Reshaping an antibody interface on Spi-C

Our starting design is an antibody Fv, modelled against Spi-C, a transcription factor of the ETS family. Nothing here comes from experimental measurement: the structures and the effects on binding are all computational predictions.

The target sequence: LPSSFPMTGKKIRLFQFLFEMLEDPRMASFISWVKPSAGIFQFSAQNKDELARIWGQFKGNKKVMTYQKLSRALRTYSRTGEITKVKRKLTYQFSLVVLRSL

The starting design: VH: EVKLVESGGGLVAPGGSLKLSCAASGFTINTYLMSWVRQTPEKRLEWVAYISGGSGETYYPDTVKGRFTISRDNAKNTLYLQMSSLKSEDTAIYYCIRIDRNNNYWGQGTTLTVSS VL: DVLMTQTPLSLPVSLGDQASISCRSSQTLKFLGGKALLEWYLQKPGQSPKLLIYRASNRASGVPDRFSGSGSGTDFTLKISRVEAEDLGVYYCFQLDIVPFTFGGGTKLEIK

Backbone model:
Amino acid sequence: LPSSFPMTGKKIRLFQFLFEMLEDPRMASFISWVKPSAGIFQFSAQNKDELARIWGQFKGNKKVMTYQKLSRALRTYSRTGEITKVKRKLTYQFSLVVLRSL
Amino acid sequence: EVKLVESGGGLVAPGGSLKLSCAASGFTINTYLMSWVRQTPEKRLEWVAYISGGSGETYYPDTVKGRFTISRDNAKNTLYLQMSSLKSEDTAIYYCIRIDRNNNYWGQGTTLTVSS
Amino acid sequence: DVLMTQTPLSLPVSLGDQASISCRSSQTLKFLGGKALLEWYLQKPGQSPKLLIYRASNRASGVPDRFSGSGSGTDFTLKISRVEAEDLGVYYCFQLDIVPFTFGGGTKLEIK
């Protein structure tokens, strides 16, 4: 895991984890910006399950996190307006509030 | 290169309706977060609406919720604000805004006057 | 609603002076443990507002480094280290942490 990532004391939200991965060059094979000014990013089709596993380990999950479970969490953000799906495979956009927080 | 040009403002009686337009050039409107902010005659700024990029989810303060609708037409690269049940307190200059991570782009505004 | 109170309402200066503008929110602004979602805008005469500062202290693209923002919680400050003629206009703070998002009432920076 990247050394700059918060590891203790405070639960990190999925959108913060994703942003940290987007800004880490070591994670470029897992997740990448499509249009950073608009907050649009895309998961790697090949490596999305491994990214989900990393997220699950970081969160402290007892069971292995799958991309299916990660995508369910992303749909919850869509209902609250924090992250929304765009009409491109594996592609999402940060909301206004989230984009300006990062 | 990024330009936003509002239009459609005018004089409307209380209870009336009006649709504002914001023509965008230099970018594809449907990929960016877009907003309307108004400035009253007293120079107060008030957030009115925003719309998310690809999904098109919309958000409003209670003062306009149910009366105003933000929308966009991707084919015309144009943002809209449909306003109904207009009140005198809706009198303002209405600005269209593209929101980026580190900056904003504002149009020059279009004026709505709600008066008897 | 979060009330954003700016002081002073009017700030007369000479060119080259330092200027300091205060913005106080009626509620703590604290988004997810990060920097406050607090922004500063300048509206020059006859123009639309332009973003100067986001997240309380980050300069927007193209904003000169004589502008700096600071503060947290309920108290926020914009400073201009050496005022230039192009800095004259009305400054607004804006919070986007708590819905509805709200602006301060403005501070007019003008020549003595």
């Amino acid at each position: 895991l990247p050394s700059s990532f918060p590891m203790t004391g405070k639960k990190i939200r999925l959108f913060q984890f994703l942003f940290e991965m987007l800004e880490d060059p070591r994670m470029a094979s897992f997740i990448s910006w499509v249009k950073p000014s608009a907050g649009i990013f895309q998961f790697s089709a090949q490596n999305k399950d491994e990214l989900a596993r990393i997220w699950g380990q970081f969160k402290g999950n007892k069971k292995v996190m799958t991309y299916q479970k990660l995508s369910r969490a992303l749909r919850t953000y869509s209902r609250t307006g924090e992250i929304t799906k765009v009409k491109r495979k594996l592609t999402y956009q940060f909301s206004l509030v989230v984009l300006r927080s990062l | 290169e990024v330009k936003l040009v509002e239009s459609g403002g005018g004089l409307v009686a209380p209870g009336g309706s009006l649709k504002l337009s914001c023509a965008a050039s230099g970018f594809t409107i449907n990929t960016y977060l877009m907003s309307w902010v108004r400035q009253t005659p007293e120079k107060r700024l008030e957030w009115v609406a925003y719309i998310s990029g690809g999904s098109g989810e919309t958000y409003y303060p209670d003062t306009v919720k149910g009366r105003f609708t933000i929308s966009r037409d991707n084919a015309k690269n144009t943002l809209y604000l449909q306003m109904s049940s207009l009140k005198s307190e809706d009198t303002a200059i209405y600005y269209c805004i593209r929101i980026d991570r580190n900056n904003n782009y504002w149009g020059q505004g279009t004026t709505l006057t709600v008066s008897s | 609603d979060v009330l954003m109170t700016q002081t002073p309402l009017s700030l007369p200066v000479s060119l080259g002076d330092q200027a300091s503008i205060s913005c106080r929110s009626s509620q703590t602004l604290k988004f997810l443990g990060g920097k406050a979602l607090l922004e500063w805008y300048l509206q020059k005469p006859g123009q639309s507002p332009k973003l100067l500062i986001y997240r309380a202290s980050n300069r927007a693209s193209g904003v000169p480094d004589r502008f700096s923002g600071s503060g947290s919680g309920t108290d926020f400050t914009l400073k201009i280290s050496r005022v230039e003629a192009e800095d004259l206009g009305v400054y607004y703070c804006f919070q986007l942490d708590i819905v509805p998002f709200t602006f301060g009432g403005g501070t007019k920076l003008e020549i003595k």

Numbering runs sequentially along each chain, without an antibody numbering scheme. Binder residues carry HC or LC, for heavy or light chain, and unprefixed residues belong to the target.

The Fv sits over the target helix running from Leu96 to Ser101. HC Leu33, HC Tyr50, HC Ile99 and LC Leu96 gather around the target's Leu96, while Arg100 forms a salt bridge with LC Glu39 and a hydrogen bond with HC Asn104. On one flank, CDR-H1 meets Lys35, Ser37 and Ala38, and CDR-H2 meets Thr84 and Gln93. On the other, CDR-L1 covers Phe15, Val97 and Ser101. From CDR-H3, HC Arg101 reaches across Phe19 and Leu99 to Glu23. We build each variant on the best design so far, which we call the template.

1. With HC T31D, HC G54H, LC F31Y and LC F101W, predicted affinity increases over the starting design. HC Thr31 offers Lys35 a hydrogen bond; the aspartate makes a salt bridge there and also rests against Ile40. HC His54 keeps the backbone bond to Gln93 and adds contact with Val86. LC Tyr31 holds Val97 and Ser101 but lets go of Phe15, and LC Trp101 touches Leu96 where the phenylalanine touches Val97. Charge pairing and fuller packing plausibly help, though we cannot divide the credit. All four substitutions enter the template.

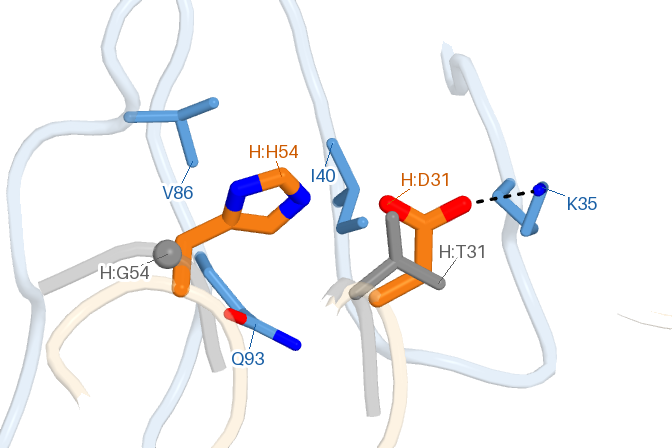
HC T31D and HC G54H beside Lys35, Ile40, Val86 and Gln93, with old side chains in gray, new ones in orange and target residues in blue. Dashes in these pictures mark polar contacts in a single prediction; a bond that most other predictions lack is treated as absent in the text.

2. For HC Y32W, the affinity prediction is sharply down. In the template, this CDR-H1 tyrosine lies against Lys35, Ser37 and Ala38 and hydrogen-bonds to Ser37. With tryptophan, the complex has no reliable placement. A larger ring lacking the hydroxyl may fit this spot poorly, and we keep the tyrosine.

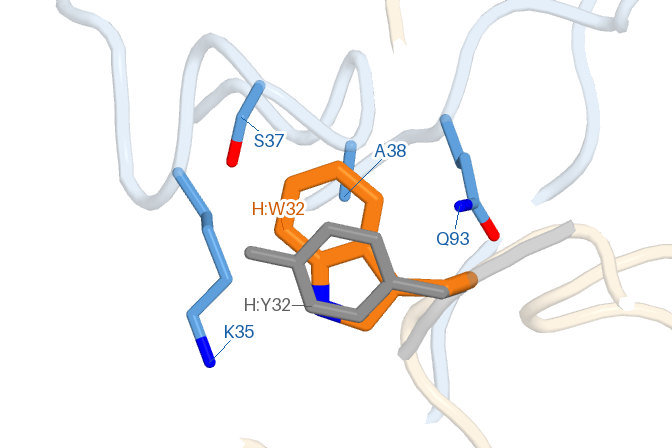
HC Y32W laid onto the template's pose, with Lys35, Ser37, Ala38 and Gln93.

3. The HC I99L variant is predicted to bind better, so we keep it. Both side chains, at the base of CDR-H3, touch the target's Leu96, so the contacts alone do not explain the gain. Leucine branches farther from the backbone and may nestle more comfortably against that hydrophobic partner. HC Leu99 joins the template.

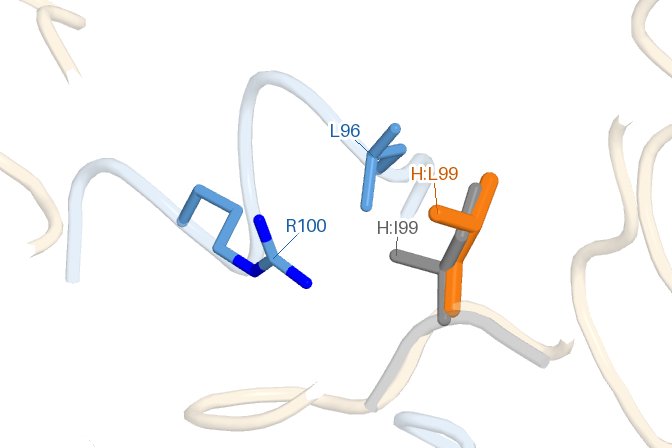
HC I99L with the target's Leu96 and Arg100.

4. After HC L33I, HC Y59F, LC G33D and LC L96W, predicted affinity falls far below the template's. HC Ile33 still meets Leu96, and HC 59 and LC 33 make no lasting contact before or after. LC Trp96 spreads from the target's Leu96 onto Val97 and Arg100, but HC Tyr50 loses Leu96, HC Tyr32 stops packing against Lys35, and LC Leu37 leaves Arg100. The bulky ring may displace its neighbors, although it is not tested alone. The template stands.

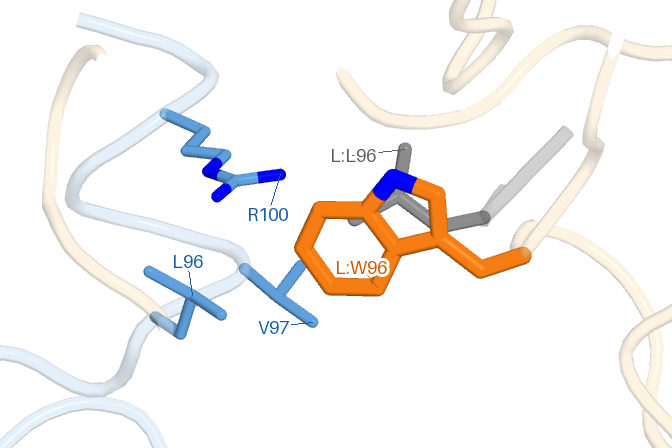
LC L96W with the target's Leu96, Val97 and Arg100.

5. For HC T28N, HC Y32G, HC R101W and LC L96E, the computed affinity is steeply down. No dependable pose emerges, so we can only consider what is removed: the HC Tyr32 ring beside Ser37, the HC Arg101 salt bridge to Glu23, and a hydrophobic partner for the target's Leu96. HC Thr28 has no regular contact to lose. Any of those losses could matter, and we carry nothing forward.

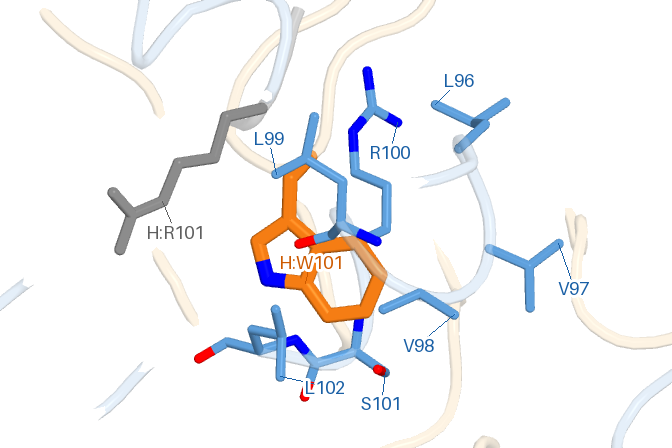
HC R101W laid onto the template's pose, with the target stretch from Leu96 to Leu102.

6. The HC N30R variant brings no real gain or loss in predicted binding. Neither asparagine nor arginine engages the target steadily from this CDR-H1 position, so the added charge apparently finds no partner. The template keeps asparagine.

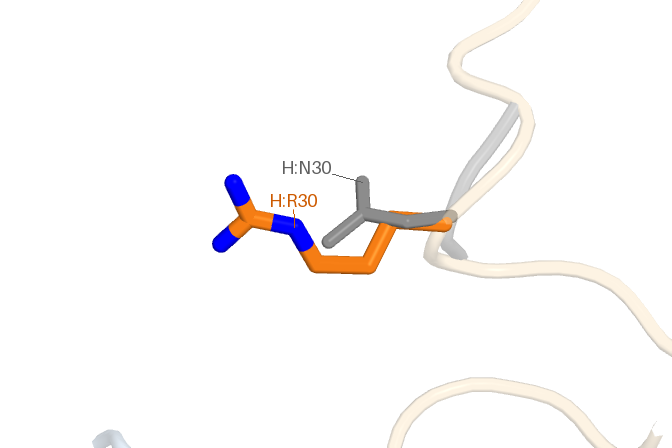
HC N30R, with no target residue near enough to be drawn.

7. Following HC R101I, HC N104D and LC L96K, predicted affinity decreases greatly, and the Fv has no trustworthy pose. An aspartate looks reasonable where HC Asn104 bonds to Arg100. But isoleucine cannot replace the HC Arg101 salt bridge to Glu23, and LC Lys96 brings charge to a position facing the target's Leu96, near the positive Arg100. We cannot separate these effects, and all three substitutions are dropped.

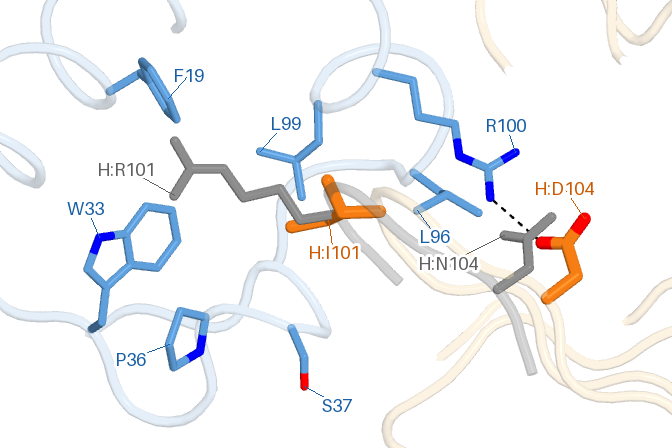
HC R101I and HC N104D with the target's Phe19, Trp33, Pro36, Ser37, Leu96, Leu99 and Arg100.

8. For HC Y32K, the affinity prediction points far down. The tyrosine's packing and its hydrogen bond to Ser37 disappear, and the new lysine sits close to the target's Lys35. Repulsion probably adds to the cost of losing the ring. Since tryptophan also fares badly, the position seems to favor tyrosine's particular shape and hydroxyl, and tyrosine stays.

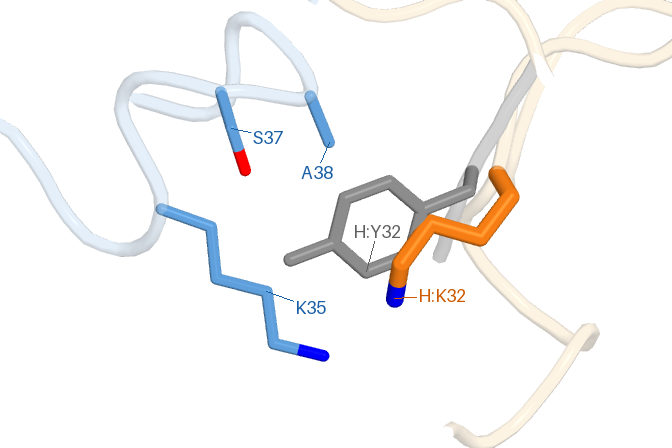
HC Y32K with Lys35, Ser37 and Ala38.

9. The HC D31N, HC L33G and HC Y50D variant is predicted to bind worse, so we drop it. HC Asn31 retains Ile40 and the backbone bond to Gln93 but gives up the salt bridge to Lys35. HC Gly33 and HC Asp50 both lose touch with Leu96. The decline fits the loss of a charge pair and of hydrophobic cover, in unknown proportions.

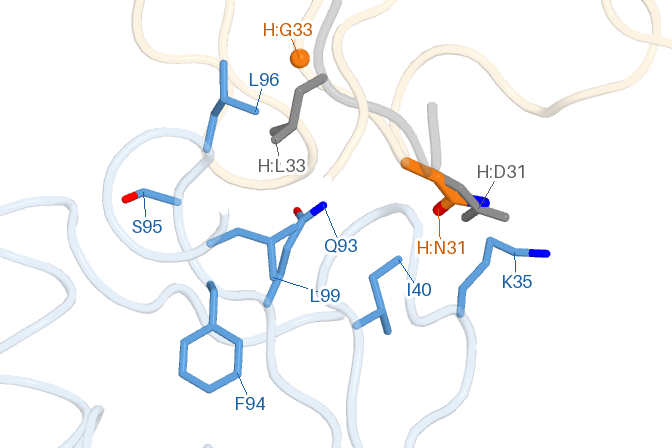
HC D31N and HC L33G with the target's Lys35, Ile40, Gln93, Phe94, Ser95, Leu96 and Leu99.

10. With HC H54L, LC L32Y and LC W101F, predicted affinity drops a long way. HC Leu54 keeps Val86 and Gln93 and adds Ile40. LC Tyr32 keeps Phe15, adds Ser101 and hydrogen-bonds to Glu82. Against that, LC Phe101 loses the tryptophan's contact with Leu96, and HC Arg101 no longer packs against Ser37. The contacts do not readily explain so large a fall, and the template is unchanged.

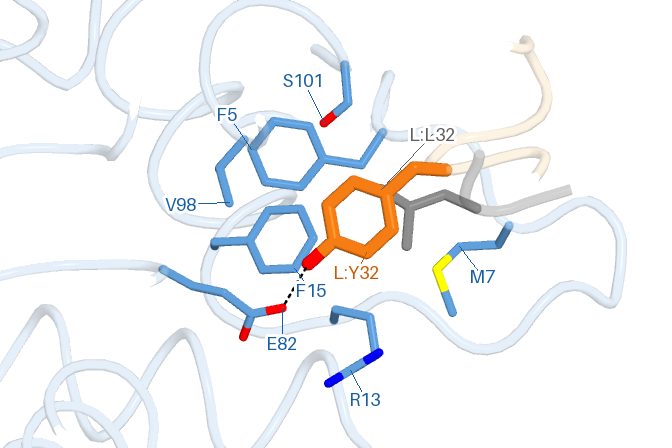
LC L32Y with the target's Phe5, Met7, Arg13, Phe15, Glu82, Val98 and Ser101.

11. For HC H54N, HC R101Y and LC V99N, computed affinity is heavily down. The Fv adopts a different pose. HC Asn54 meets Ser32 in place of Val86 and Gln93, while HC Tyr101 lies against Met27, Phe30 and Ile54, with a backbone bond to Arg26. LC 99 stays clear of the target. Losing the Glu23 salt bridge may help unseat the original arrangement. We stay with the template.

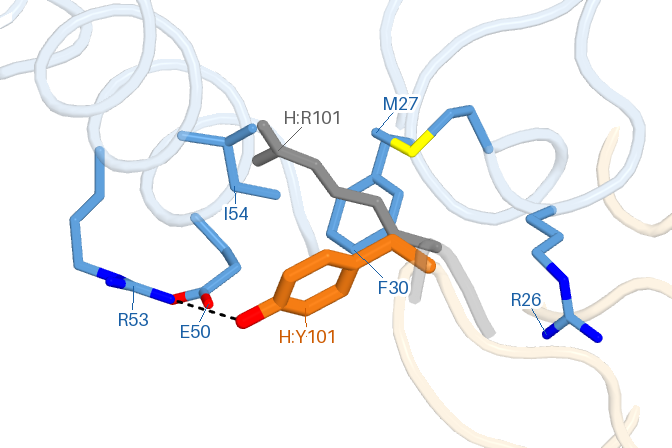
HC R101Y with the template laid onto the variant's pose, showing Arg26, Met27, Phe30, Glu50, Arg53 and Ile54.

12. The LC L32I variant is predicted to bind about as well as the template. Isoleucine rests on Phe15 as leucine does, and LC Leu96 picks up contact with Arg100. This edge of the interface appears to accept either aliphatic shape, and we retain leucine.

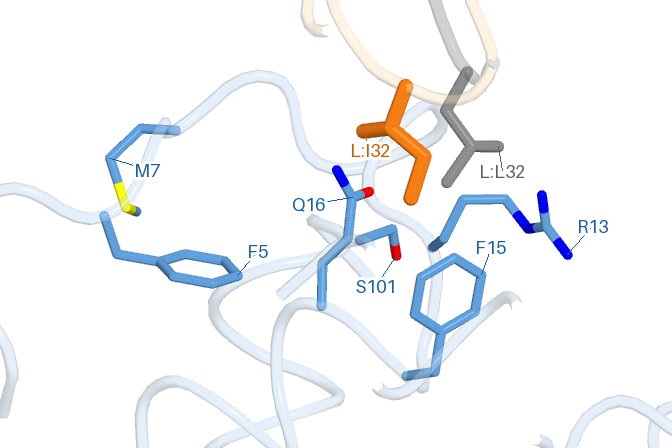
LC L32I with the target's Phe5, Met7, Arg13, Phe15, Gln16 and Ser101.

13. After HC E57S, HC R101Y, LC Y31F and LC D97A, predicted affinity is much lower. This time HC Tyr101 stays at the original site, preserving the backbone bonds to Ser37 and Arg100, but it loses Phe19 and the Glu23 salt bridge. HC Ser57 gives up only glancing contacts, LC Phe31 adds Val98, and LC 97 remains out of contact. The missing arginine is our leading suspect, and none of these substitutions is kept.

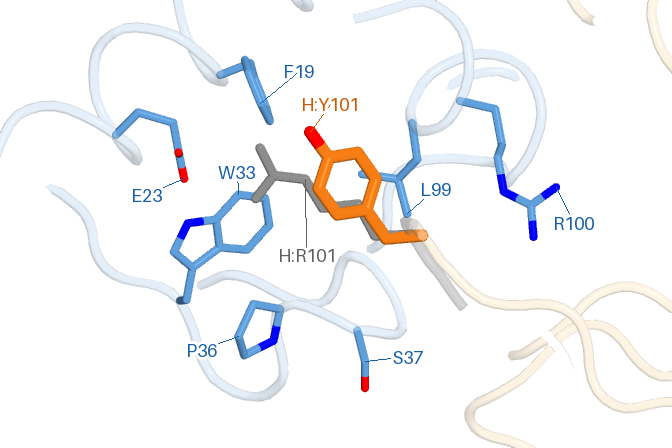
HC R101Y with the target's Phe19, Glu23, Trp33, Pro36, Ser37, Leu99 and Arg100.

14. For HC S52Q, LC G33N and LC D97A, the affinity prediction is up. HC Gln52 just grazes Ser95 and Leu96, which the serine does not, and neither LC position makes steady contact before or after. Elsewhere, HC Asp100 gains Ser37 and LC Arg55 bonds to the Arg100 backbone, while some packing around Leu96 and Arg100 is lost. Similar shifts occur in the previous variant, so they do not explain the gain. All three substitutions enter the template.

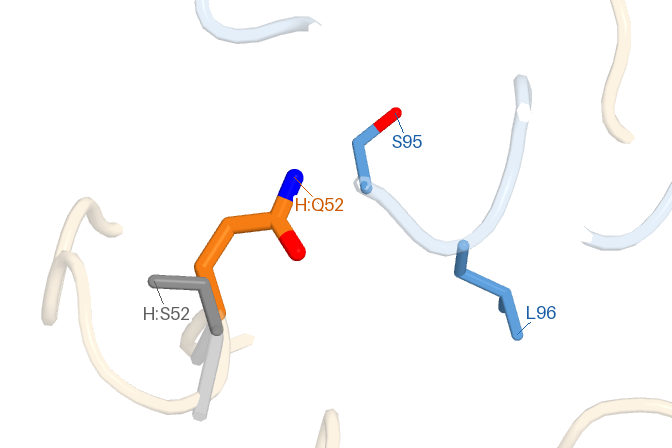
HC S52Q with the target's Ser95 and Leu96.

15. The HC R101H, LC Y31T, LC N33H and LC L96M variant is predicted to bind far worse, and we set it aside. HC His101 keeps Phe19, Ser37 and Leu99 but makes no salt bridge to Glu23. LC Thr31 loses Val97. LC His33 gains Phe15, Gln16 and Ser101, and LC Met96 sits more firmly on Leu96 and Arg100. The new contacts apparently cannot offset the losses, among which the charge pair again stands out.

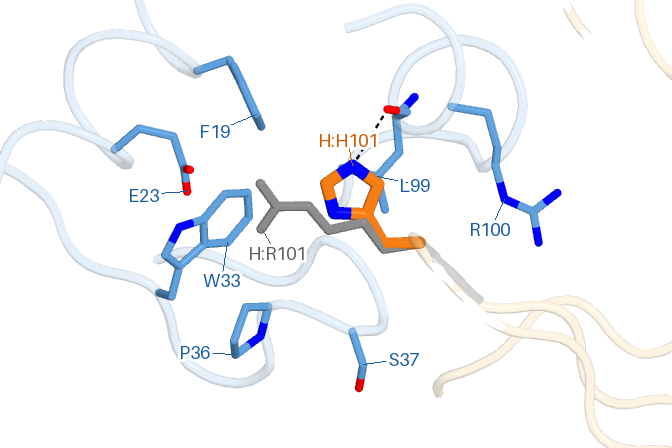
HC R101H with the target's Phe19, Glu23, Trp33, Pro36, Ser37, Leu99 and Arg100.

16. With HC R101D alone, predicted affinity decreases sharply. The backbone bonds to Ser37 and Arg100 survive, as does packing on Ser37 and Leu99. The short, negative side chain loses Phe19 and cannot pair with Glu23. This isolates the position and suggests that arginine's reach and positive charge are what count. Arginine stays.

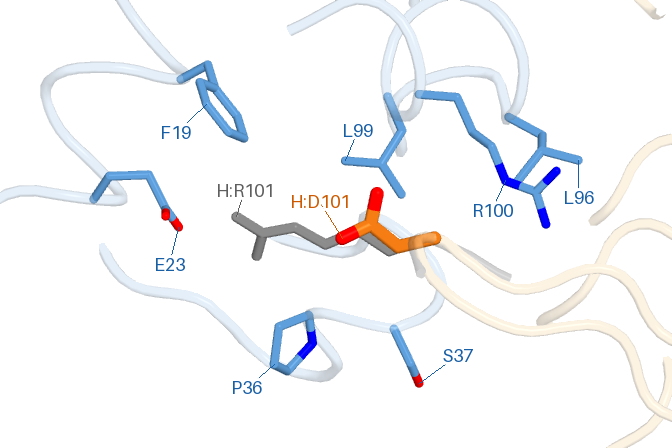
HC R101D with the target's Phe19, Glu23, Pro36, Ser37, Leu96, Leu99 and Arg100.

17. For HC R101Y alone, the affinity prediction is far down, and no convincing pose is found. Tyrosine offers a hydrophobic surface but no positive charge for Glu23. This substitution could therefore account for much of the decline in variants 11 and 13. We keep the template.

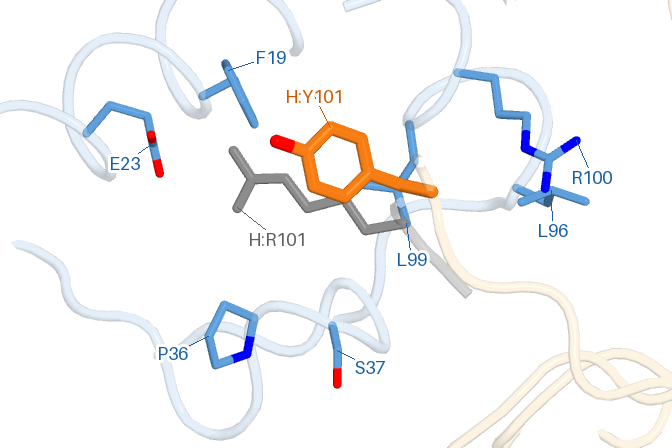
HC R101Y with the target's Phe19, Glu23, Pro36, Ser37, Leu96, Leu99 and Arg100.

The best design overall is variant 14, carrying HC T31D, S52Q, G54H and I99L with LC F31Y, G33N, D97A and F101W. It is predicted to bind far better than the starting design, and its interface is modelled with confidence.

Its sequence: VH: EVKLVESGGGLVAPGGSLKLSCAASGFTINDYLMSWVRQTPEKRLEWVAYIQGHSGETYYPDTVKGRFTISRDNAKNTLYLQMSSLKSEDTAIYYCIRLDRNNNYWGQGTTLTVSS VL: DVLMTQTPLSLPVSLGDQASISCRSSQTLKYLNGKALLEWYLQKPGQSPKLLIYRASNRASGVPDRFSGSGSGTDFTLKISRVEAEDLGVYYCFQLAIVPWTFGGGTKLEIK

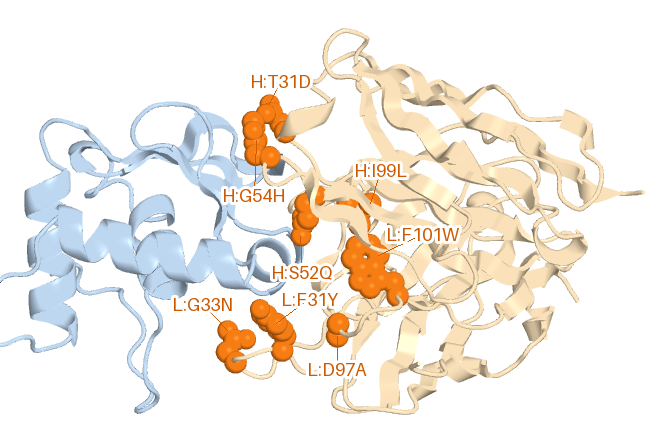
The whole final complex, with the target in pale blue, the binder in pale orange and side chains that differ from the start as orange spheres.

So what does this target want? The predictions most clearly favor arginine at HC 101, long enough to lie across Phe19 and Leu99 and charged to pair with Glu23, and tyrosine at HC 32, packed beside Lys35 and bonded to Ser37. They also favor hydrophobic cover for Leu96, from HC Leu33 and HC Leu99, with leucine preferred over isoleucine at HC 99.

The favored design also sets HC Asp31 against Lys35, HC His54 against Val86 and LC Tyr31 over Val97 and Ser101, and holds Arg100 with LC Glu39 and HC Asn104. None of these is tested alone, so their individual worth is less certain. At Phe15, either leucine or isoleucine serves at LC 32.

The predictions argue against replacing HC Arg101, putting tryptophan or a positive charge at HC 32, or stripping the cover from Leu96. And they caution against judging a substitution by its new contacts, since several variants gain contacts at the edges or the center while their computed affinity falls steeply.